# Mutating a minibinder against a RelE/ParE family toxin

The target is a type II toxin-antitoxin system RelE/ParE family toxin from the DPANN group.

Target sequence: MYSIQVEKNAEDFLKKLPKQDAEIILNKIYSIRENPFRFLRRLKGGKLWRLRIGDYRAVVDIVISMNKVIVLRIGRRKNIYD

Starting binder sequence: NFIDKVDPEKLIKVIIEIMSNHLKFDLKKYEDKLIKKIIKKAKNAKNLDQFSFIAKTVLYDFGSENGVPPPDEDLDYDDTMARLERAMQ

Computed backbone of the complex, before any changes:
């Protein structure tokens, strides 16, 4: 099972949202812990991955050696290019 | 290590075929080079999930280096794992 680390920029984005939306996003992020590889898609133009959460996207890195998913950024889909 | 319990070259050949179709780019032309690179990077993979993820990452990056970006459509995870599991038998 993978640990989740939410970076400051992603945390700050969540703090700006209605509590209901932030809870939905966090619930989805933690739901992938058992098998993140199933849900992560390669992000174009970089070496990072994305997770789809309704109208939101999380940009993540994964450190396999540490069983860790790092959430670098969260934004609305219009602000996160696939 | 997982890699000591399987035939990694056989598994990588299956992944290359799947990813060639996914990327619409013939990875088989580079097979020997890609197998060597994937084996090196996946040496410490603990299971098939980690092994296949590392392999796919190498292949996505190779595609990008050759001007082939990751496609918008999803790779069928369950079909991929089923094909790999059959290759392990």
């Amino acid at each position: 099972m993978y640990s989740i680390q939410v970076e400051k920029n992603a945390e700050d984005f969540l703090k700006k949202l209605p509590k209901q939306d932030a809870e939905i996003i966090l619930n989805k992020i933690y739901s992938i812990r058992e098998n993140p590889f199933r849900f992560l898609r390669r992000l174009k133009g970089g070496k990072l991955w994305r997770l789809r959460i309704g109208d939101y996207r999380a940009v993540v890195d994964i450190v396999i050696s540490m069983n860790k998913v790092i959430v670098l950024r969260i934004g609305r889909r219009k602000n996160i290019y696939d | 290590n997982f890699i000591d319990k399987v035939d990694p070259e056989k598994l990588i050949k299956v992944i290359i075929e799947i990813m060639s179709n996914h990327l619409k780019f013939d990875l088989k032309k580079y097979e020997d080079k890609l197998i060597k690179k994937i084996i090196k990077k996946a040496k410490n993979a603990k299971n098939l999930d980690q092994f296949s993820f590392i392999a796919k990452t190498v292949l996505y990056d190779f595609g990008s280096e050759n001007g082939v970006p990751p496609p918008d459509e999803d790779l069928d995870y369950d079909d991929t794992m089923a094909r790999l599991e059959r290759a392990m038998q």

All structures and binding effects described here are computed predictions, not measurements.

## Candidate 1: lysine 46 to tyrosine

Binder Lys46 sits in a loop and only grazes target Asn67. What is the expected effect of tyrosine here?

Prediction: Expected to diminish binding.

The variant cannot be placed reliably on the target. A bulky ring may fit poorly here, but the faint original contact does not explain the loss. The starting design remains the parent sequence, on which the next mutation is made.

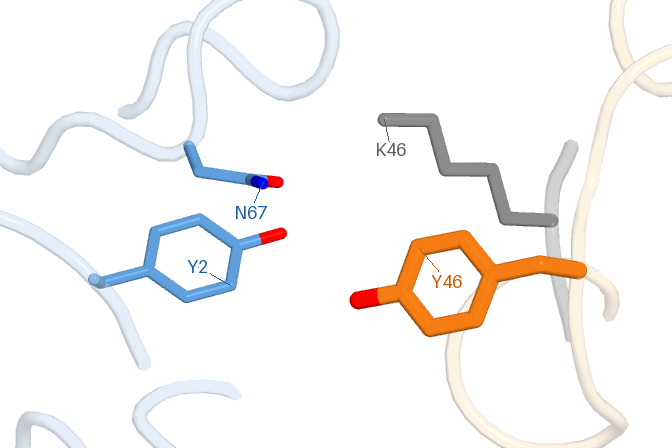
Lysine 46 to tyrosine, with the old side chain gray, the new one orange, and target Tyr2 and Asn67 blue. The close-ups each come from a single predicted structure, whose polar contacts are dashed; some don't hold up in repeat predictions, and the text doesn't count them.

## Candidate 2: lysine 46 to leucine

How does leucine, replacing the same binder lysine beside target Asn67, affect recognition of the target?

Prediction: Recognition looks essentially the same.

Leu46 makes no lasting contact, suggesting that the lysine's charge contributes little in this background. The parent sequence keeps lysine.

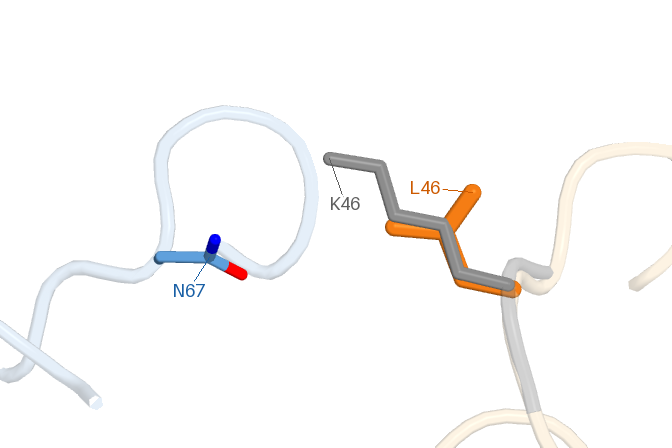
Lysine 46 to leucine, beside target Asn67.

## Candidate 3: glutamine 50 to asparagine, aspartate 61 to histidine, tyrosine 77 to arginine

In binder helix 3, Gln50 hydrogen-bonds to target Tyr2 and rests against Phe37 and Ile64, while binder Asp61 forms a salt bridge with target Arg42. Binder Tyr77, in helix 4, hydrogen-bonds to target Asn35 and lies against Phe37 and Arg38. What happens to binding when all three change?

Prediction: Binding decreases.

No dependable bound arrangement emerges, and the mutations are dropped. Removing an acid and adding arginine probably suits this arginine-rich surface poorly, though the individual effects cannot be separated.

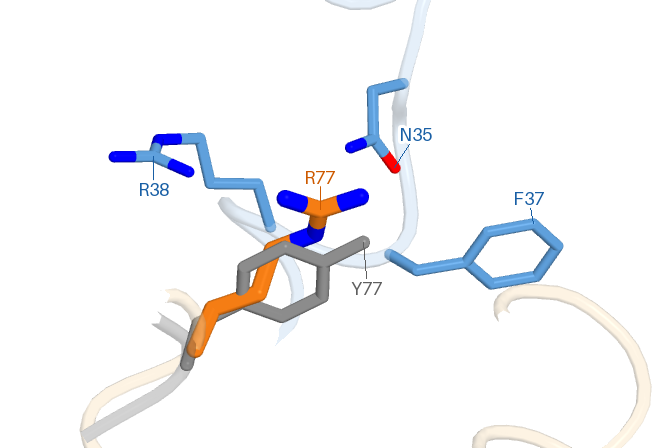
Tyrosine 77 to arginine, overlaid on the parent's pose, with target Asn35, Phe37 and Arg38.

## Candidate 4: proline 69 to glutamine, proline 70 to glutamate, aspartate 74 to glutamine

Both binder loop prolines touch target Lys44, and Pro70 also meets target Arg42. Binder Asp74 lies against target Arg41 and pairs with its charge. Is this variant a weaker or stronger partner?

Prediction: Weaker, it appears.

Its placement is uncertain, and the parent sequence stands. Losing two rigid prolines may loosen the loop, while neutral Gln74 cannot form a salt bridge.

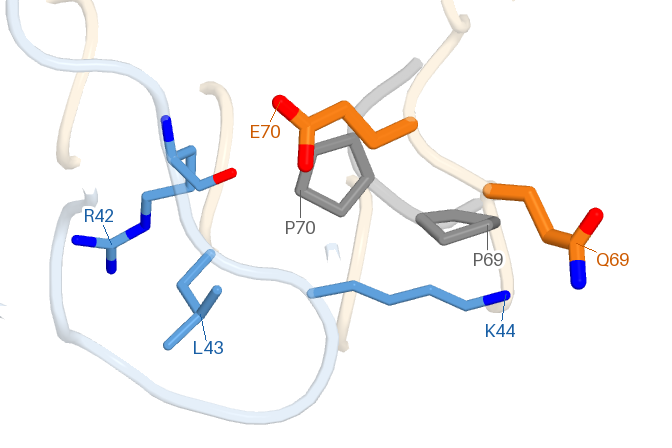
Proline 70 to glutamate and proline 69 to glutamine, overlaid on the parent's pose, with target Arg42, Leu43 and Lys44.

## Candidate 5: glutamine 50 to glutamate

This mutation adds a negative charge, with little change in shape, where the binder meets target Tyr2, Phe37 and Ile64. Which binds more tightly, the variant or the parent sequence?

Prediction: The variant, by a wide margin.

Glu50 keeps the same contacts, and its carboxylate may accept a stronger hydrogen bond from target Tyr2. Elsewhere, binder Lys46 gains a hydrogen bond to target Asn67, and target Lys44 trades its contact with binder Pro69 for a salt bridge with binder Asp72. This variant becomes the parent sequence.

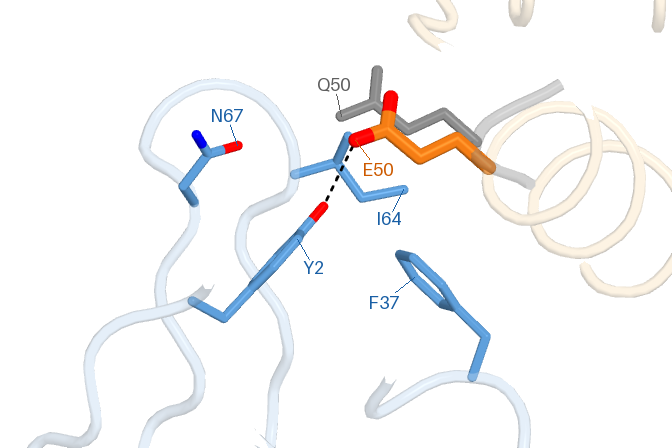
Glutamine 50 to glutamate, with target Tyr2, Phe37, Ile64 and Asn67.

## Candidate 6: lysine 46 to arginine, glutamate 50 to lysine, tyrosine 77 to tryptophan

These binder residues hydrogen-bond to target Asn67, Tyr2 and Asn35, respectively. What effect is expected from replacing them together?

Prediction: Expected to diminish binding greatly.

The complex is too uncertain to interpret, and the variant is set aside. Charge reversal at position 50 is a plausible cause, given glutamate's advantage there, but the other mutations may contribute.

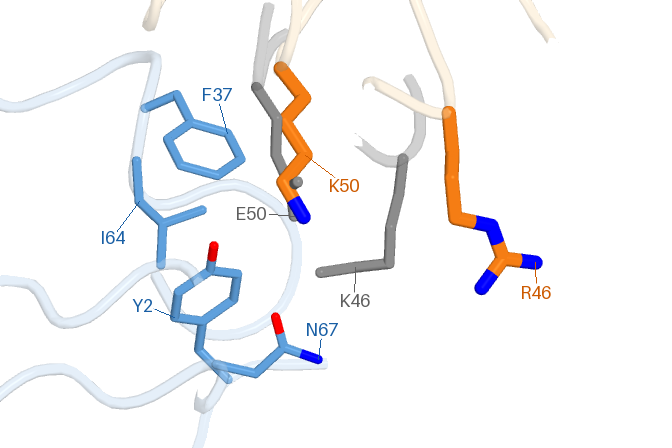
Glutamate 50 to lysine and lysine 46 to arginine, with target Tyr2, Phe37, Ile64 and Asn67.

## Candidate 7: phenylalanine 53 to valine, threonine 57 to methionine, aspartate 72 to threonine

Binder Phe53, in helix 3, nestles among target Phe37, Trp49, Ile62 and Ile64. Binder Thr57 touches target Trp49, and binder Asp72 pairs with target Lys44. How does recognition respond to these mutations?

Prediction: Recognition suffers badly.

No reliable complex results, and the parent sequence stays. Valine probably underfills the hydrophobic patch, although the larger methionine and the lost charge could also matter.

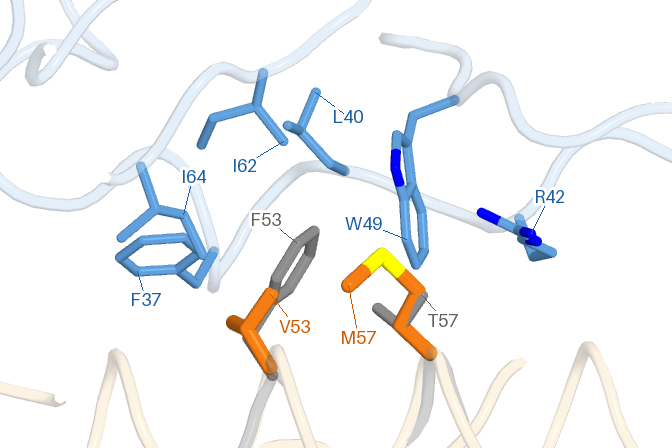
Phenylalanine 53 to valine and threonine 57 to methionine, overlaid on the parent's pose, with target Phe37, Trp49, Ile62 and Ile64.

## Candidate 8: phenylalanine 53 to tyrosine, proline 71 to alanine, aspartate 78 to glutamate

Binder Phe53 covers the hydrophobic patch, loop residue Pro71 skims target Lys44, and Asp78 in binder helix 4 pairs with target Arg38. What happens to binding with these replacements?

Prediction: Binding decreases sharply.

All three positions keep their contacts. Tyr53 adds a hydrogen bond to target Trp49, which loses its contact with binder Thr57. Burying a hydroxyl may cost more than that bond repays, though this is not tested alone. None of the mutations is kept.

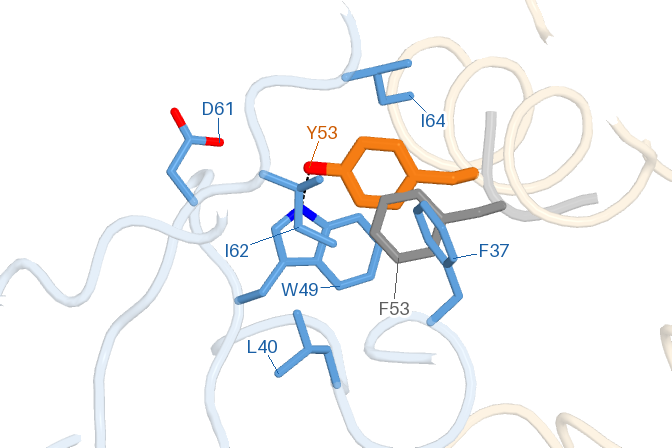
Phenylalanine 53 to tyrosine, with target Phe37, Trp49, Ile62 and Ile64.

## Candidate 9: phenylalanine 53 to methionine

Here only the binder's ring against target Phe37, Trp49, Ile62 and Ile64 is replaced. Is the methionine variant a weaker or stronger partner?

Prediction: Much weaker, it appears.

It finds no convincing position on the target. Hydrophobic character alone seems insufficient, as a flexible chain lacks the ring's broad, rigid face. Phe53 stays.

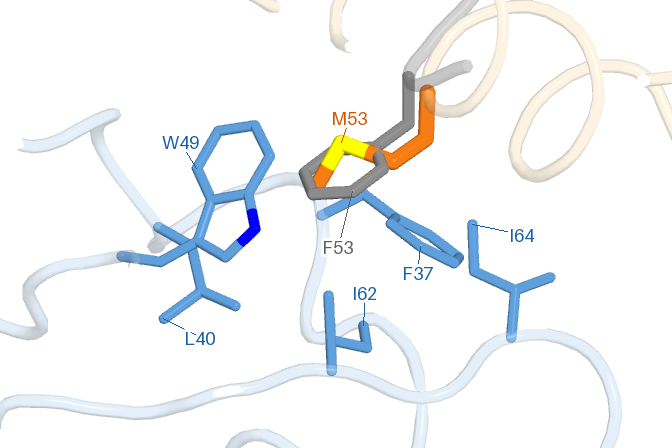
Phenylalanine 53 to methionine, with target Phe37, Leu40, Trp49, Ile62 and Ile64.

## Candidate 10: threonine 57 to serine, aspartate 74 to threonine

Thr57 in binder helix 3 leans on target Trp49, and binder Asp74 forms a salt bridge with target Arg41. Does the variant or the parent sequence bind more tightly?

Prediction: The variant does.

Ser57 only brushes target Arg42 and Trp49, and Thr74 scarcely reaches target Arg41. However, that arginine gains backbone hydrogen bonds with binder Pro71 and Asp72, plus a salt bridge with Asp72. The benefit may come from the loop settling differently. Both mutations enter the parent sequence.

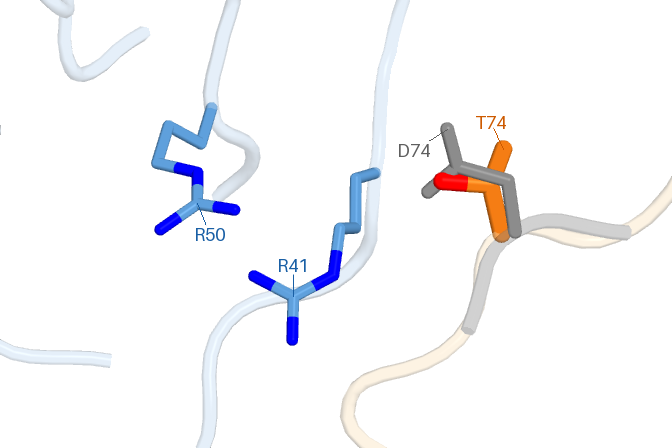
Aspartate 74 to threonine, with target Arg41 and Arg50.

## Candidate 11: phenylalanine 53 to isoleucine, tyrosine 77 to histidine, aspartate 78 to glutamine

Binder Phe53 and Tyr77 both contact target Phe37, while binder Asp78 pairs with target Arg38. What is the expected effect of mutating all three?

Prediction: Expected to diminish binding severely.

The binding geometry is unresolved, and the parent sequence is retained. The result fits the other losses seen without Phe53, although the helix 4 mutations may share responsibility.

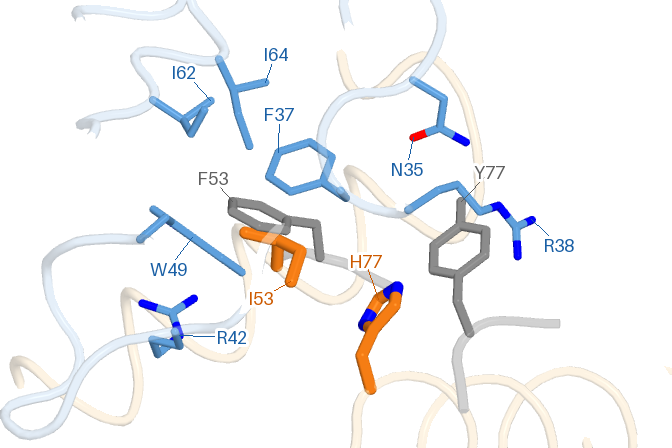
Phenylalanine 53 to isoleucine and tyrosine 77 to histidine, with target Asn35, Phe37, Arg38 and Trp49.

## Candidate 12: proline 70 to tyrosine, proline 71 to histidine

Binder Pro70 rests on target Arg42 and Lys44, and binder Pro71 makes a backbone hydrogen bond to target Arg41. How do two aromatic replacements affect recognition?

Prediction: Recognition suffers greatly.

Tyr70 hydrogen-bonds to the backbone of target Arg42 and touches Leu43 and Lys44, but binder His71 has no stable contact. Binder Asp72 gains a salt bridge to target Arg50 while losing its bonds to Arg41 and Lys44. The rearranged loop seems to give up more than it gains, and the variant is dropped.

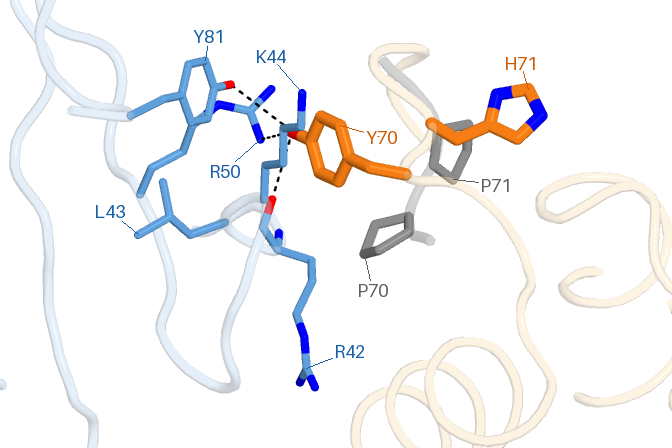
Proline 70 to tyrosine and proline 71 to histidine, with the parent overlaid on the new pose near target Arg42, Leu43, Lys44 and Arg50.

## Candidate 13: serine 64 to glutamine, proline 70 to glutamine, threonine 74 to aspartate

Ser64 in binder helix 3 has no consistent target contact. In the binder's loop, Pro70 meets target Arg42 and Lys44, and Thr74 grazes target Arg41. What do these mutations do to binding?

Prediction: Binding increases.

Gln64 hydrogen-bonds to target Arg42 and the backbone of target Gly46. Gln70 retains proline's contacts and bonds to the backbone of target Arg42. The restored Asp74 lies against target Arg41 and now pairs with target Arg50.

Together, these polar contacts probably outweigh the loss of the loop's backbone bonds to target Arg41 and of binder Phe53's contact with target Ile64. All three mutations join the parent sequence.

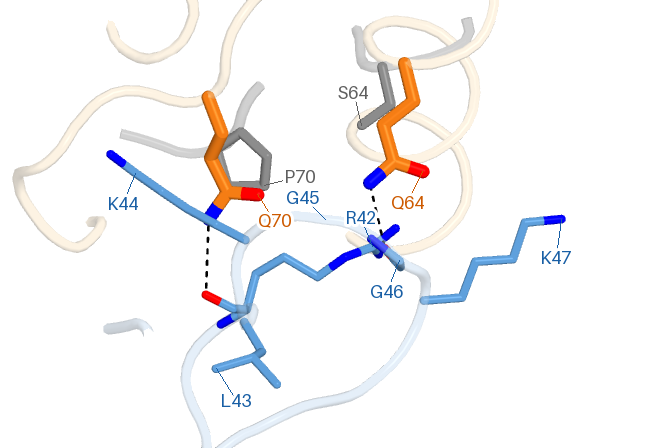
Proline 70 to glutamine and serine 64 to glutamine, with target Arg42, Lys44 and Gly46.

## Candidate 14: serine 52 to alanine

Ser52 in binder helix 3 makes no sustained contact with the target. Is the alanine variant a weaker or stronger partner?

Prediction: Apparently neither.

Ala52 also stays clear of the target, which likely explains the tolerance. Binder Asp49 loses a hydrogen bond to target Asn35 at no evident cost. Serine is retained.

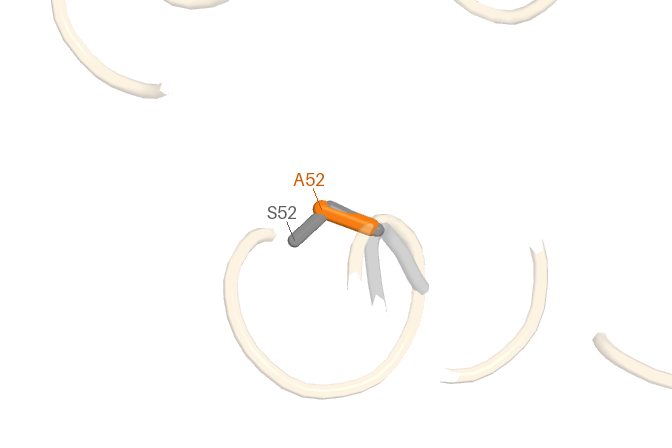
Serine 52 to alanine, with no target residue near enough to draw.

## Candidate 15: aspartate 61 to tyrosine

Binder Asp61 forms a salt bridge with target Arg42 and touches target Lys47. Which binds more tightly, the tyrosine variant or the parent sequence?

Prediction: The parent sequence, by far.

Tyr61 keeps only the lysine contact. Binder Tyr60 loses target Trp49, and binder Gln64 loses its bond to target Gly46. New contacts from binder Lys56 and Asp74 apparently cannot make up for these losses and the missing charge pair. Asp61 stays.

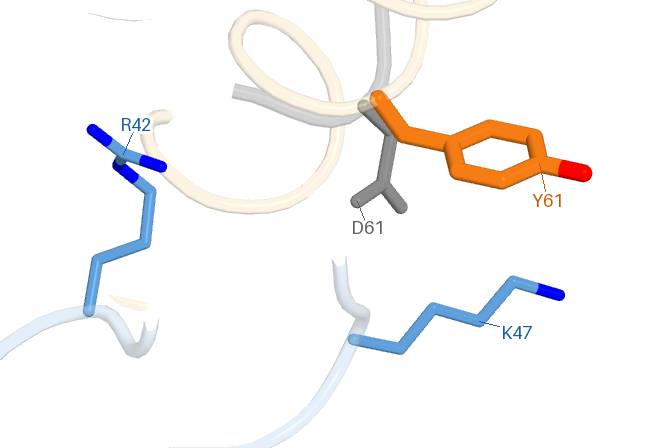
Aspartate 61 to tyrosine, with target Arg42 and Lys47.

## Candidate 16: tyrosine 60 to glutamate

Tyr60 in binder helix 3 lies against target Arg42 and Trp49. What is the expected effect of glutamate here?

Prediction: Expected to diminish binding.

Glu60 forms a salt bridge with target Arg42 but no longer touches Trp49. Binder Ser57 gains a hydrogen bond to that arginine, while binder Gln70 loses one. The ring's packing seems worth more than another charge pair, and Tyr60 is kept.

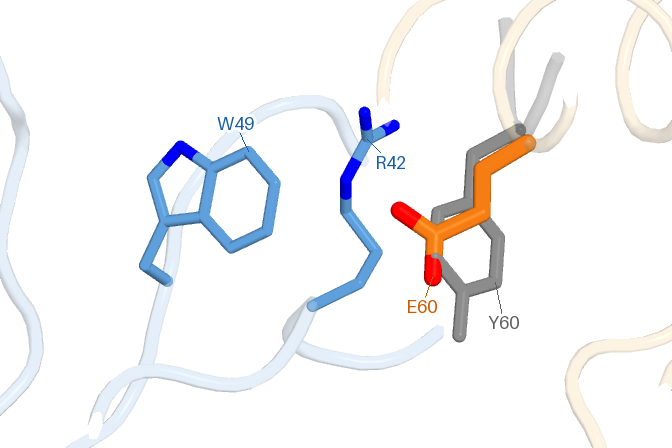
Tyrosine 60 to glutamate, with target Arg42 and Trp49.

## Candidate 17: serine 57 to threonine, glutamine 64 to glutamate

Binder Ser57 skims target Arg42 and Trp49, while binder Gln64 bonds to target Arg42 and the Gly46 backbone. How does this pair of mutations affect recognition?

Prediction: Recognition suffers.

Thr57 regains contact with target Trp49. Glu64 pairs with target Arg42 but lacks the backbone bond, possibly because a carboxylate cannot donate a hydrogen bond as an amide can. Neither mutation is isolated, and neither is kept.

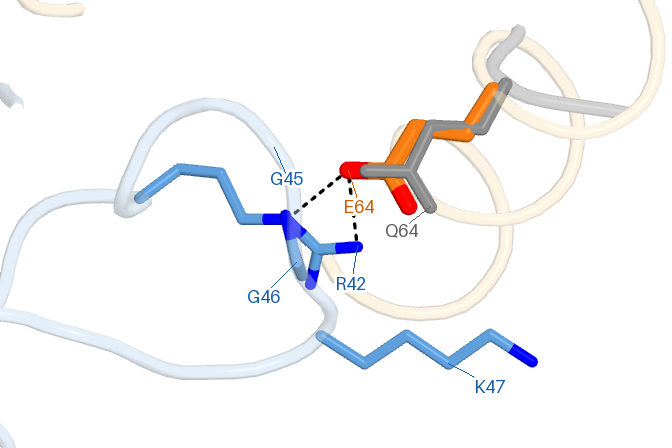
Glutamine 64 to glutamate, with target Arg42, Gly45, Gly46 and Lys47.

## Candidate 18: tyrosine 77 to isoleucine

Binder Tyr77 hydrogen-bonds to target Asn35 and rests against Phe37 and Arg38. What happens to binding with isoleucine in its place?

Prediction: Binding stays about the same.

Ile77 touches target Arg38 and Arg41. Binder Asp49 gains a salt bridge with target Arg38, and binder Met81 settles against that arginine, perhaps compensating for the lost ring. The parent sequence is unchanged.

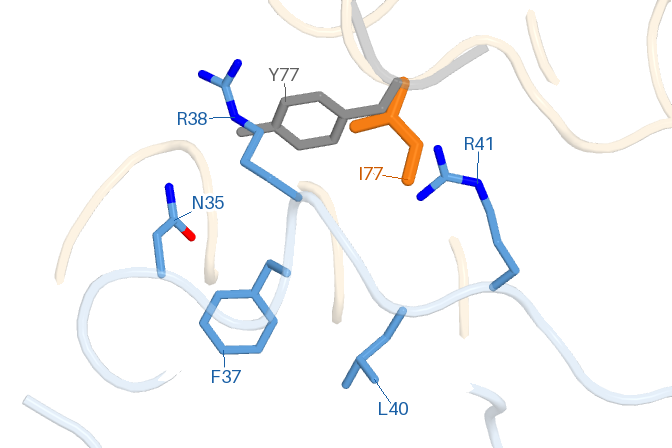
Tyrosine 77 to isoleucine, with target Asn35, Phe37, Arg38 and Arg41.

## What this target wants from a binder

Candidate 13 is the best design overall and is predicted to bind far better than the start. Its net mutations are glutamine 50 to glutamate, threonine 57 to serine, serine 64 to glutamine and proline 70 to glutamine.

Final sequence: NFIDKVDPEKLIKVIIEIMSNHLKFDLKKYEDKLIKKIIKKAKNAKNLDEFSFIAKSVLYDFGQENGVPQPDEDLDYDDTMARLERAMQ

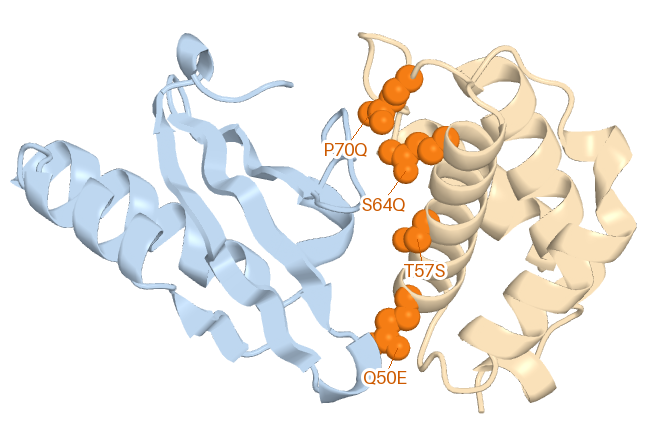
The final complex, with the target pale blue, the binder pale orange, and side chains that differ from the start as orange spheres.

The predictions favor an aromatic core on binder helix 3, with Phe53 on the target's hydrophobic patch and Tyr60 against target Arg42 and Trp49. Around it they favor well-placed acids, chiefly binder Glu50 facing target Tyr2 and binder Asp61 facing target Arg42. Binder Gln64 and Gln70 reach the target's backbone, and binder Asp72 and Asp74 pair with target Lys44 and Arg50, though support for these four, as for Ser57, comes only from combined mutations.

The binder appears to tolerate leucine at 46 (tested only in the starting design), alanine at 52 and isoleucine at 77. The predictions disfavor replacing Phe53, putting tyrosine at 46 or 61, and trading Tyr60 for an acid. Less certainly, they disfavor positive charge at 50 or 77 and aromatic residues at 70 and 71 together. Even on this basic surface, an extra salt bridge is not expected to help if it costs aromatic packing or a backbone hydrogen bond.